Researcher: A phenylalanine sits amid the greasy helical face of our target, a 4-vinyl reductase 4VR domain-containing protein from Methanosphaera.

The target reads: MMPINKFNNTKIKIYATTKGIKIVDSPIKIQILNILDGQVSEIEIVKQTGKSKSTISVHLKNLIDEGIISFKSHPLDRRSKLFYIYADYIGEICPDKIIYKLPEIESQITSKAQLYMELFRQFKSILLIHGLQIEPLEVATGQRIGEHLYSQFEYETLEQLTELVKDKFNELDLGQLKISSFEPLILKNNGCHECFKLQYNISTCNVTKGILKSIFESHFNREVSVEEVECTSKYDDCCTFTVDY

The starting two-helix minibinder reads: FDFDDFDFGGDSSTQIQAFLQALEELVDAFAEARRNGDDEEVKKLLQEILEVMVQFLYQIARAFRNQ

Computed backbone of the complex, before any changes:
Amino acid sequence: MMPINKFNNTKIKIYATTKGIKIVDSPIKIQILNILDGQVSEIEIVKQTGKSKSTISVHLKNLIDEGIISFKSHPLDRRSKLFYIYADYIGEICPDKIIYKLPEIESQITSKAQLYMELFRQFKSILLIHGLQIEPLEVATGQRIGEHLYSQFEYETLEQLTELVKDKFNELDLGQLKISSFEPLILKNNGCHECFKLQYNISTCNVTKGILKSIFESHFNREVSVEEVECTSKYDDCCTFTVDY
Amino acid sequence: FDFDDFDFGGDSSTQIQAFLQALEELVDAFAEARRNGDDEEVKKLLQEILEVMVQFLYQIARAFRNQ
């Protein structure tokens, strides 16, 4: 008798630690990591997992030794520890297949930026066939691009900033960006190369998300949340981003 | 992988296809190692895949910076 549910909800998690790349494929370790939202006590981890305290303690020690999690003393009880994720989450491997075939290669590539985006688009599609997702790295790359672009902008108003971003997207062949609303801030991108002719039924424009995130964080001088709520890869008419600041 | 081998003056489609064939072989080896339960090979191949992806993302950022 085989436990079919053992594989359906467990993702393999990938972390960048000071000791290198670490793969977590143990179901109980993954369960613990999913519980760690902020700072969490061992008692709470035991409650939520339903495992013995000794079992949890061993796995926490192993995760600490691997550099994936850390702990600090509880502010109200120095004998207690609060555990938290210390390493950088960089991706996961899903048990379910996301896509089944590669997209067609674009035949008209006229710049290095277009070439590398096409190669990335194809490579990401190969990874998705095997359930491997690296969204945090894509967003981080977009943030570095956006920081560079923002450093070139001179403007006085949000409206002026959005026009500079729109013009730069067109110049760099990132798409035809338009502002749908300023309050709430909503942007629509038509002809995005990241998702062009993809039919994956998931949102895919994570580099673009990172670009917008860093530009608007710089403008508002605070952390900004960007979500892609519509995507051409999900059969929407265009890609739509909400900016929550 | 050597991104300096790409030639914009040549047949970009053929160069892309050859590169993607090499990447597909790498990811297929990773998937096979996973099916075989070869944990050391899985770790090695995943590191290679991530290194190639980081290089892609670096080249993308560099290409946009130079425009």
């Amino acid at each position: 008798m085989m436990p079919i549910n053992k594989f359906n909800n467990t993702k393999i998690k990938i972390y960048a630690t000071t000791k290198g790349i670490k793969i977590v494929d143990s179901p109980i370790k993954i369960q613990i990591l999913n519980i760690l939202d902020g700072q969490v006590s061992e008692i709470e981890i035991v409650k939520q997992t339903g495992k013995s305290k000794s079992t949890i303690s061993v796995h926490l020690k192993n995760l600490i030794d691997e550099g994936i999690i850390s702990f600090k003393s509880h502010p109200l009880d120095r004998r207690s520890k609060l555990f938290y994720i210390y390493a950088d989450y960089i991706g996961e491997i899903c048990p379910d297949k996301i896509i089944y075939k590669l997209p067609e290669i674009e035949s008209q590539i006229t710049s290095k930026a277009q070439l590398y985006m096409e190669l990335f688009r194809q490579f990401k599609s190969i990874l998705l066939i095997h359930g491997l997702q690296i969204e945090p790295l894509e967003v981080a790359t977009g943030q570095r691009i956006g920081e560079h672009l923002y450093s070139q902008f001179e403007y006085e108003t949000l409206e002026q900033l959005t026009e500079l971003v729109k013009d730069k997207f067109n110049e760099l062949d990132l798409g035809q960006l338009k502002i749908s609303s300023f309050e709430p801030l909503i942007l629509k991108n038509n002809g995005c190369h990241e998702c062009f002719k993809l039919q994956y039924n998931i949102s895919t424009c994570n580099v673009t998300k990172g670009i917008l995130k860093s530009i608007f964080e710089s403008h508002f001088n605070r952390e900004v949340s960007v979500e892609e709520v519509e995507c051409t890869s999900k059969y929407d008419d265009c890609c739509t981003f909400t900016v929550d600041y | 992988f050597d991104f300096d081998d790409f030639d914009f003056g040549g047949d970009s489609s053929t160069q892309i296809q050859a590169f993607l064939q090499a990447l597909e072989e790498l990811v297929d080896a990773f998937a096979e190692a996973r099916r075989n339960g070869d944990d050391e090979e899985v770790k090695k191949l995943l590191q290679e895949i991530l290194e190639v992806m980081v290089q892609f993302l670096y080249q993308i950022a560099r290409a946009f910076r130079n425009q």

Modeller: That is the target's Phe123. Every structure here, and every gain, loss or tie, is a computational estimate rather than a measurement.

Researcher: Each variant alters the incumbent, the best binder so far; the residues it touches are the target's. In the second helix, Gln59 lies against Tyr116. Would Gln59Val be predicted to bind weaker or stronger?

Modeller: Weaker, most likely. Valine keeps Tyr116, but binder Ile60 loses Met117 and binder Ala63 loses Ala113. Perhaps the branched side chain unsettles the helix.

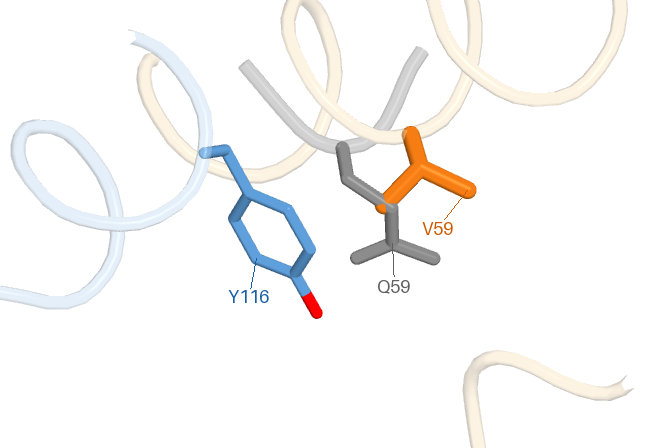
Gln59Val beside Tyr116, with the old side chain gray, the new orange and target residues blue. These views use one predicted model apiece and draw its polar contacts as dashes; only those that persist from model to model count as bonds in the text.

Researcher: In the first helix, Leu20 touches Ile105 and Gln122, while Ala31 grazes His130. Categorise Leu20Tyr with Ala31Thr.

Modeller: Affinity-reducing, by prediction. Tyrosine trades Ile105 for Ile126, and threonine still only grazes His130. The ring may be too bulky, though either change could be responsible.

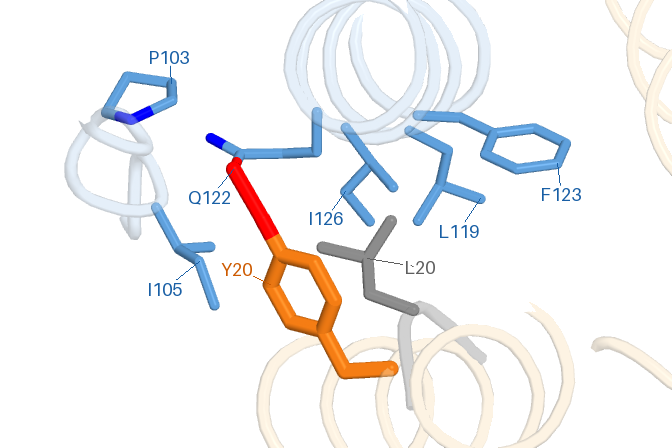
Leu20Tyr near Ile105, Gln122 and Ile126.

Researcher: Ile60 meets Tyr116, Met117 and Phe120; Phe64 nestles among Ala113, Met117, Ile145, Leu172 and Leu174; terminal Gln67 makes only glancing contacts. Which way do Ile60Leu, Phe64Gln and Gln67Leu shift predicted affinity?

Modeller: Downward. Leu60 loses Phe120, Gln64 keeps only Leu174, and Leu67 merely brushes Glu171. A polar amide probably suits that oily pocket poorly.

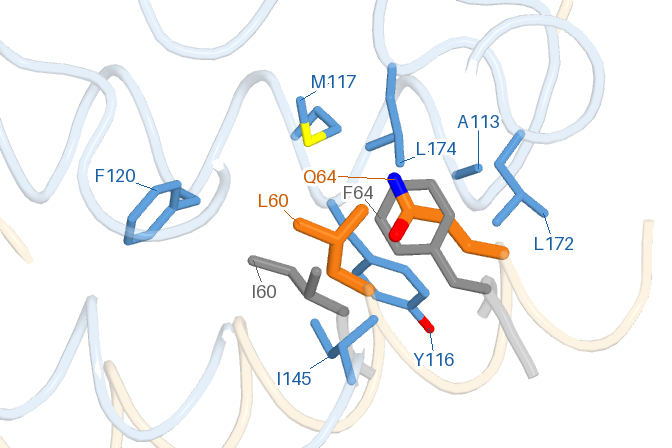
Phe64Gln and Ile60Leu around Met117, Phe120 and Leu174.

Researcher: Ile49 rests on Phe123 and Leu127; Ala61 skims Thr141 and Ile145. Is the binder worse after Ile49Thr and Ala61Leu?

Modeller: Yes, it is predicted to bind far worse, with no reliable placement on the target. Lost hydrophobic packing or crowding by leucine could explain it.

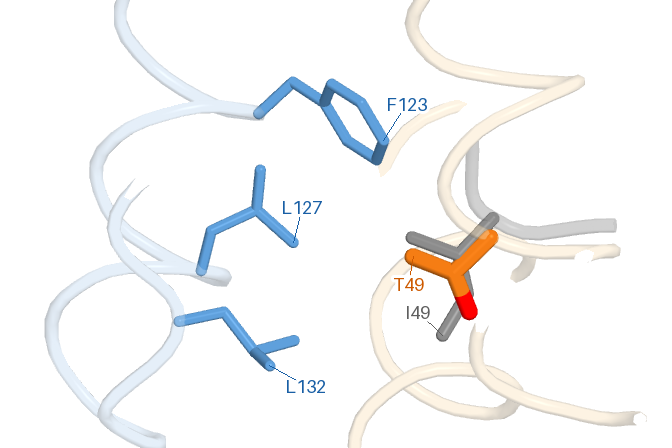
Ile49Thr with Phe123, Leu127 and Leu132.

Researcher: Binder Leu23, in the first helix, touches Phe123. Does binding get worse or better with Leu23Phe?

Modeller: Far better, the prediction says, making this the incumbent. The ring reaches Phe123, Ile126 and Leu127, and binder Phe19 and Leu20 also gain Phe123. It apparently fills hydrophobic space that leucine leaves open.

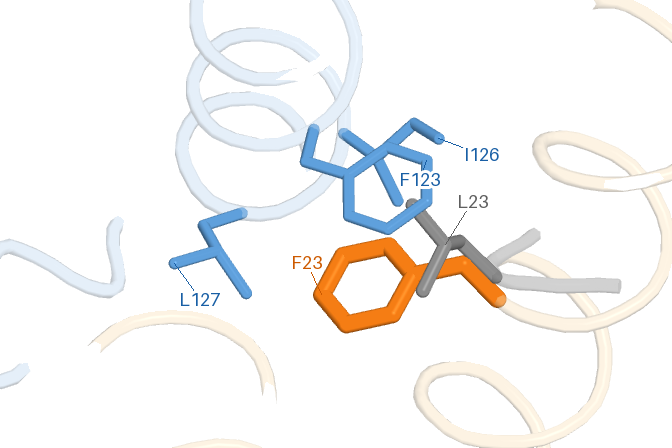
Leu23Phe beside Phe123, Ile126 and Leu127.

Researcher: Phe1, in the opening loop, now touches Phe123; Leu20 touches Ile105, Gln122 and Phe123. Weaker or stronger with Phe1Met and Leu20Thr?

Modeller: Stronger, as modelled, and both carry forward. Met1 keeps Phe123, Thr20 keeps only Gln122, and binder Phe3 gains Phe123. Smaller residues may let neighbours settle, but neither change earns separate credit.

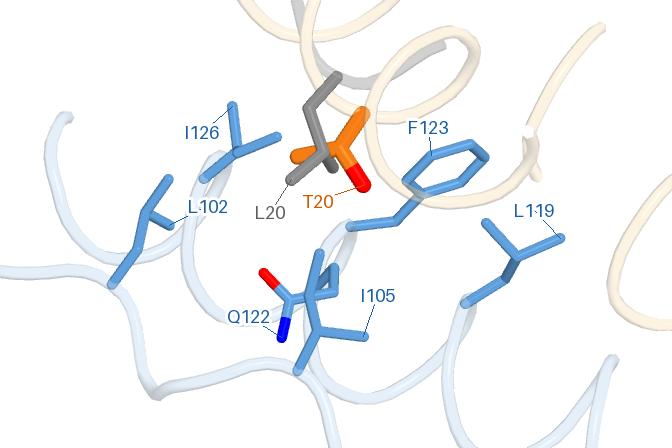
Leu20Thr near Ile105, Gln122 and Phe123.

Researcher: Phe23 spans Phe123, Ile126 and Leu127, and Gln67 now touches Leu172. How would you class Phe23Ile with Gln67Trp?

Modeller: Sharply affinity-reducing, in the prediction. Tryptophan adds Ala113, but isoleucine misses Leu127, and binder Met1 and Phe3 leave Phe123. Losing the ring at 23 is the likely cost.

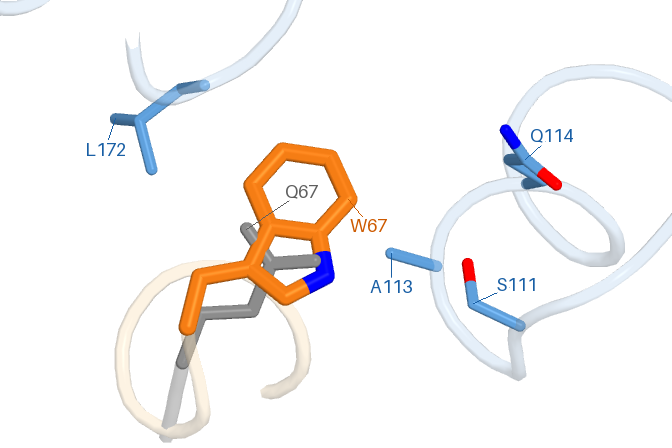
Gln67Trp near Ala113 and Leu172.

Researcher: Met1 touches Phe123, while Ile49 now just grazes Leu127 and Leu132. Predict the direction for Met1Phe with Ile49Arg.

Modeller: Steeply downward; no trustworthy bound arrangement emerges. Earlier designs accommodate Phe1, so I suspect the charge placed beside two target leucines.

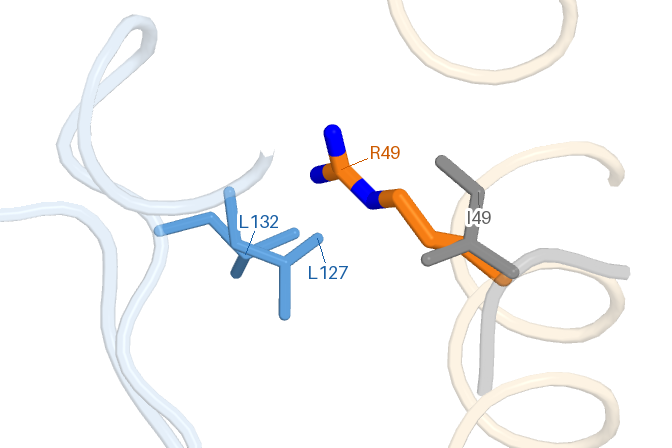
Ile49Arg near Leu127 and Leu132, with the variant overlaid on the earlier design's pose.

Researcher: Gln17 touches Ile105, Val52 grazes Phe123, and Leu57 meets Phe120, Leu137 and Thr141. Is the binder worse after Gln17Ile, Val52Trp and Leu57His?

Modeller: No, predicted binding is about the same, so the incumbent stays. Ile17 keeps Ile105, Trp52 leans on Phe123, and His57 adds Glu138 and a hydrogen bond to Thr141. Partly burying polar histidine may offset those gains.

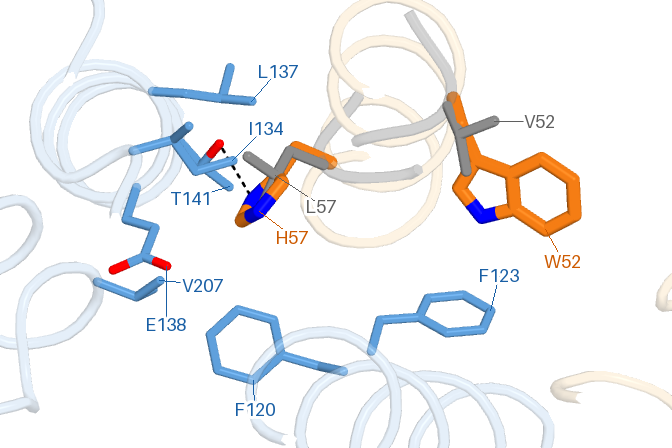
Leu57His and Val52Trp with Phe120, Phe123, Leu137 and Thr141.

Researcher: Phe19, in the first helix, lightly brushes Leu119 and Phe123. Worse or better with Phe19Tyr?

Modeller: Most likely neither; the computed tie leaves the incumbent in place. Tyrosine sits closer against both, but its hydroxyl finds no target hydrogen bond, perhaps explaining the lack of gain.

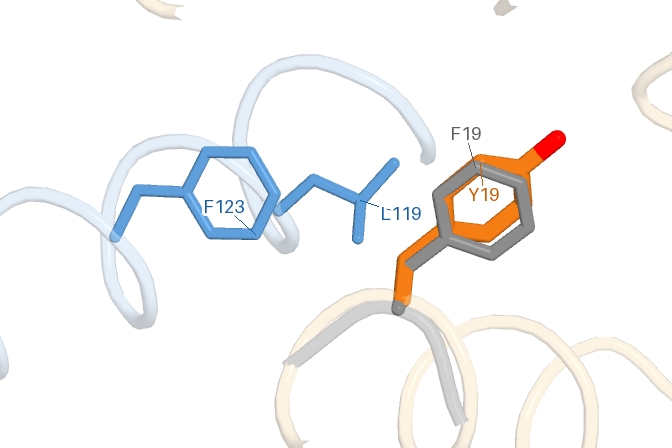
Phe19Tyr beside Leu119 and Phe123.

Researcher: Loop residue Phe8 touches Lys112 and Leu115, Arg35 has no lasting contact, and Ala63 touches Tyr116. Would Phe8Glu, Arg35Glu and Ala63Phe bind weaker or stronger?

Modeller: Stronger, by prediction, and all three join the incumbent. Neither glutamate holds the target, but Phe63 covers Lys112, Ala113 and Tyr116, and binder Asp7 gains a hydrogen bond to Tyr116. The new ring plausibly helps, though no variant isolates it.

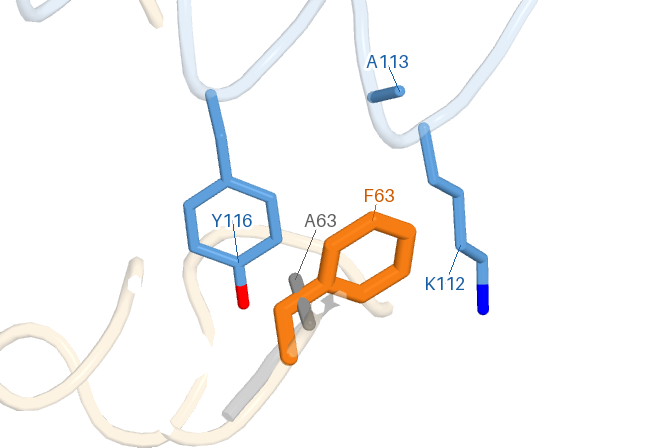
Ala63Phe beside Lys112, Ala113 and Tyr116.

Researcher: Met1 touches Phe123, Leu57 spans Phe120, Leu137 and Thr141, and Phe64 occupies its pocket. Categorise Met1Leu, Leu57Gln and Phe64Leu.

Modeller: Affinity-reducing, as computed. Leu1 keeps Phe123, Gln57 retains only Thr141, with a hydrogen bond, and Leu64 only Ile145. Binder Asp7 also releases Tyr116. Thinner hydrophobic packing probably outweighs the new bond.

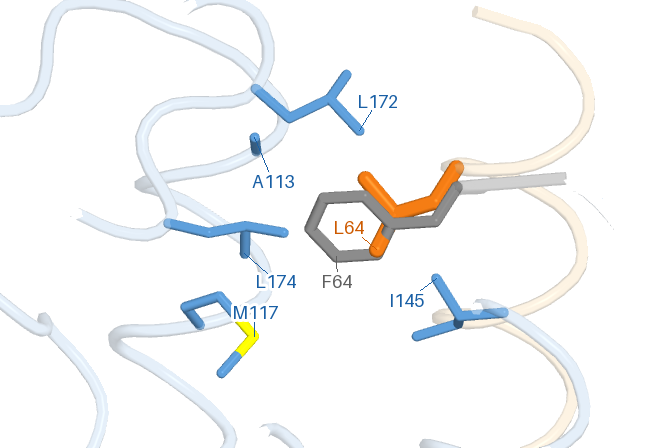
Phe64Leu among Met117, Ile145, Leu172 and Leu174.

Researcher: Asp7 hydrogen-bonds to Tyr116, and Phe23 covers Phe123, Ile126 and Leu127. Where do Asp7Asn and Phe23Leu send affinity?

Modeller: Far downward, in the model. Asparagine loses Tyr116 and only skims Lys112; leucine loses Leu127. This fits the earlier preference for phenylalanine at 23, though the missing bond may contribute.

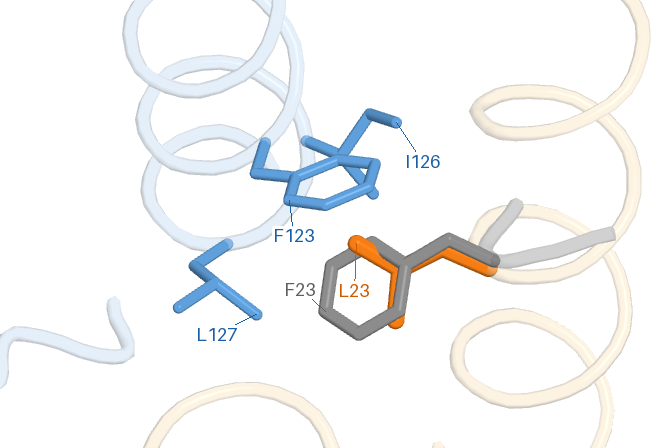
Phe23Leu beside Phe123, Ile126 and Leu127.

Researcher: Loop residue Phe6 covers Leu115, Tyr116 and Leu119; Phe63 covers Lys112, Ala113 and Tyr116; Phe64 sits in its pocket. Is the binder worse after Phe6Arg, Phe63Met and Phe64Tyr?

Modeller: Yes, it is expected to bind worse. Arg6 holds nothing steadily, Met63 loses Lys112, Tyr64 loses Ala113 and Met117, and binder Asp7 leaves Tyr116. Added polarity on greasy surfaces may be to blame.

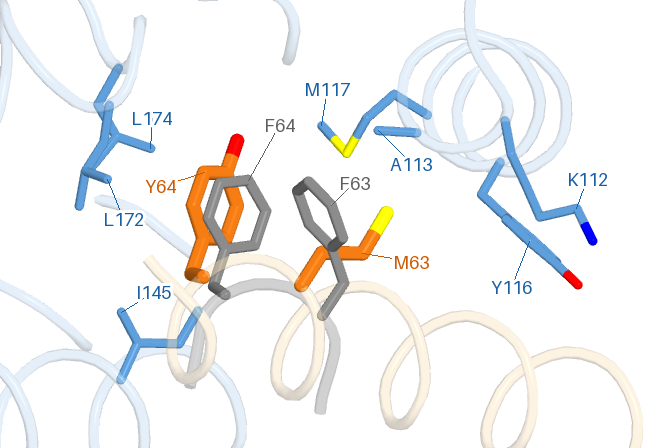
Phe64Tyr and Phe63Met around Lys112, Ala113, Tyr116 and Met117.

Researcher: Ser12, in the first helix, grazes Ile109 and Leu115. Phe56, in the second, meets Tyr116, Leu119, Phe120 and Phe123. Worse or better with Ser12Val and Phe56Met?

Modeller: Worse, the prediction suggests. Valine settles against Ile109, but methionine loses Tyr116 and the binder's loop contacts rearrange. A flat ring may bridge those target aromatics better.

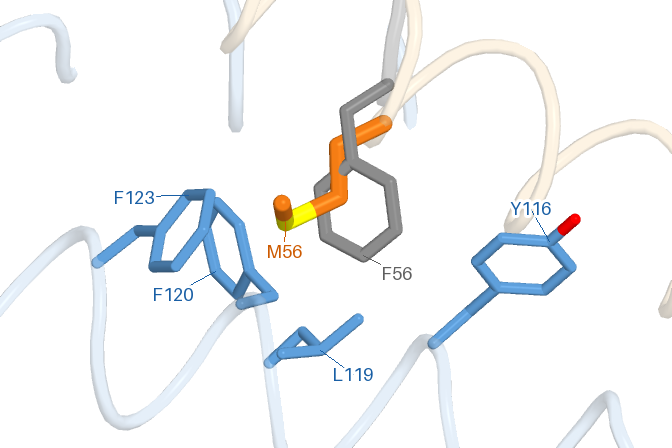
Phe56Met among Tyr116, Leu119, Phe120 and Phe123.

Researcher: Phe23 holds Phe123, Ile126 and Leu127, Leu50 touches strand residue Ile21, and Gln59 now grazes Tyr116. Weaker or stronger with Phe23Ile, Leu50Phe and Gln59Asp?

Modeller: Weaker, as predicted. Phe50 trades Ile21 for Ile14, Ile90, Gly91 and Ile134, while isoleucine again misses Leu127 and aspartate has no stable partner. Those losses could mask any benefit at 50.

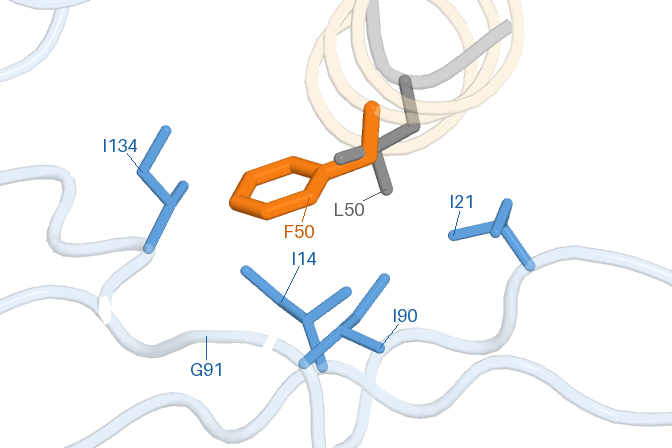
Leu50Phe among Ile14, Ile21, Ile90 and Ile134.

Researcher: Phe6 lies across Leu115, Tyr116 and Leu119, and Ile60 touches Tyr116 and Phe120. How do you class Phe6Tyr with Ile60Thr?

Modeller: Affinity-reducing, by prediction. Tyr6 keeps only Leu115, Thr60 only Tyr116, and binder Asp7 loses its hydrogen bond. Hydroxyls seem ill suited to this patch, though their effects cannot be separated.

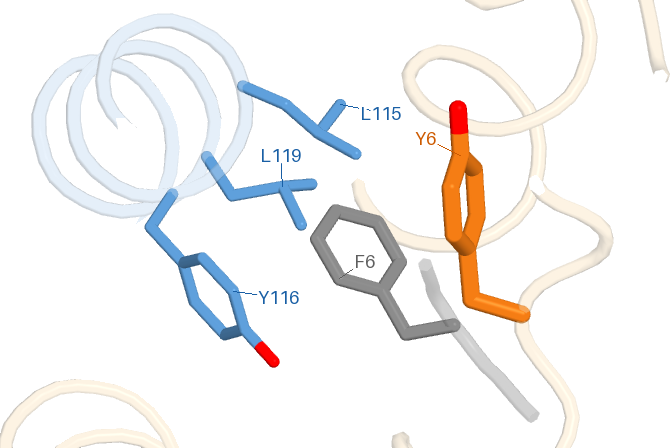
Phe6Tyr beside Leu115, Tyr116 and Leu119.

Researcher: Which design comes out best?

Modeller: The one carrying Phe1Met, Phe8Glu, Leu20Thr, Leu23Phe, Arg35Glu and Ala63Phe. It is predicted to bind far better than the start, with a confidently modelled interface.

Its sequence is: MDFDDFDEGGDSSTQIQAFTQAFEELVDAFAEARENGDDEEVKKLLQEILEVMVQFLYQIARFFRNQ

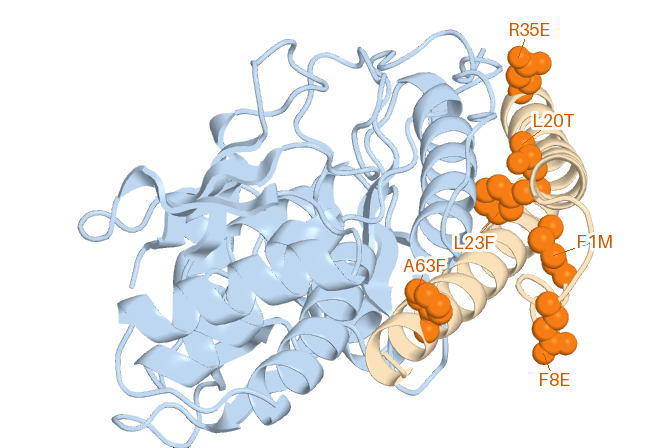
The final complex, target pale blue and binder pale orange, with side chains that differ from the start as orange spheres.

Researcher: What does this target want from a binder?

Modeller: The predictions favor broad hydrophobic coverage, most clearly phenylalanine at binder position 23, against the target's Phe123, Ile126 and Leu127. Combined changes also suggest phenylalanines at 6, 56 and 63 around target Tyr116, another at 64 in the pocket by Met117 and Leu174, and isoleucine at 60 against Phe120. They lean toward keeping binder Asp7 for its hydrogen bond, Ile49 nonpolar and position 20 modest in size. They disfavor smaller side chains at 23 or 64, valine at 59, and polar groups at 6, 49, 60 or 64. Extra contacts alone do not guarantee a predicted gain.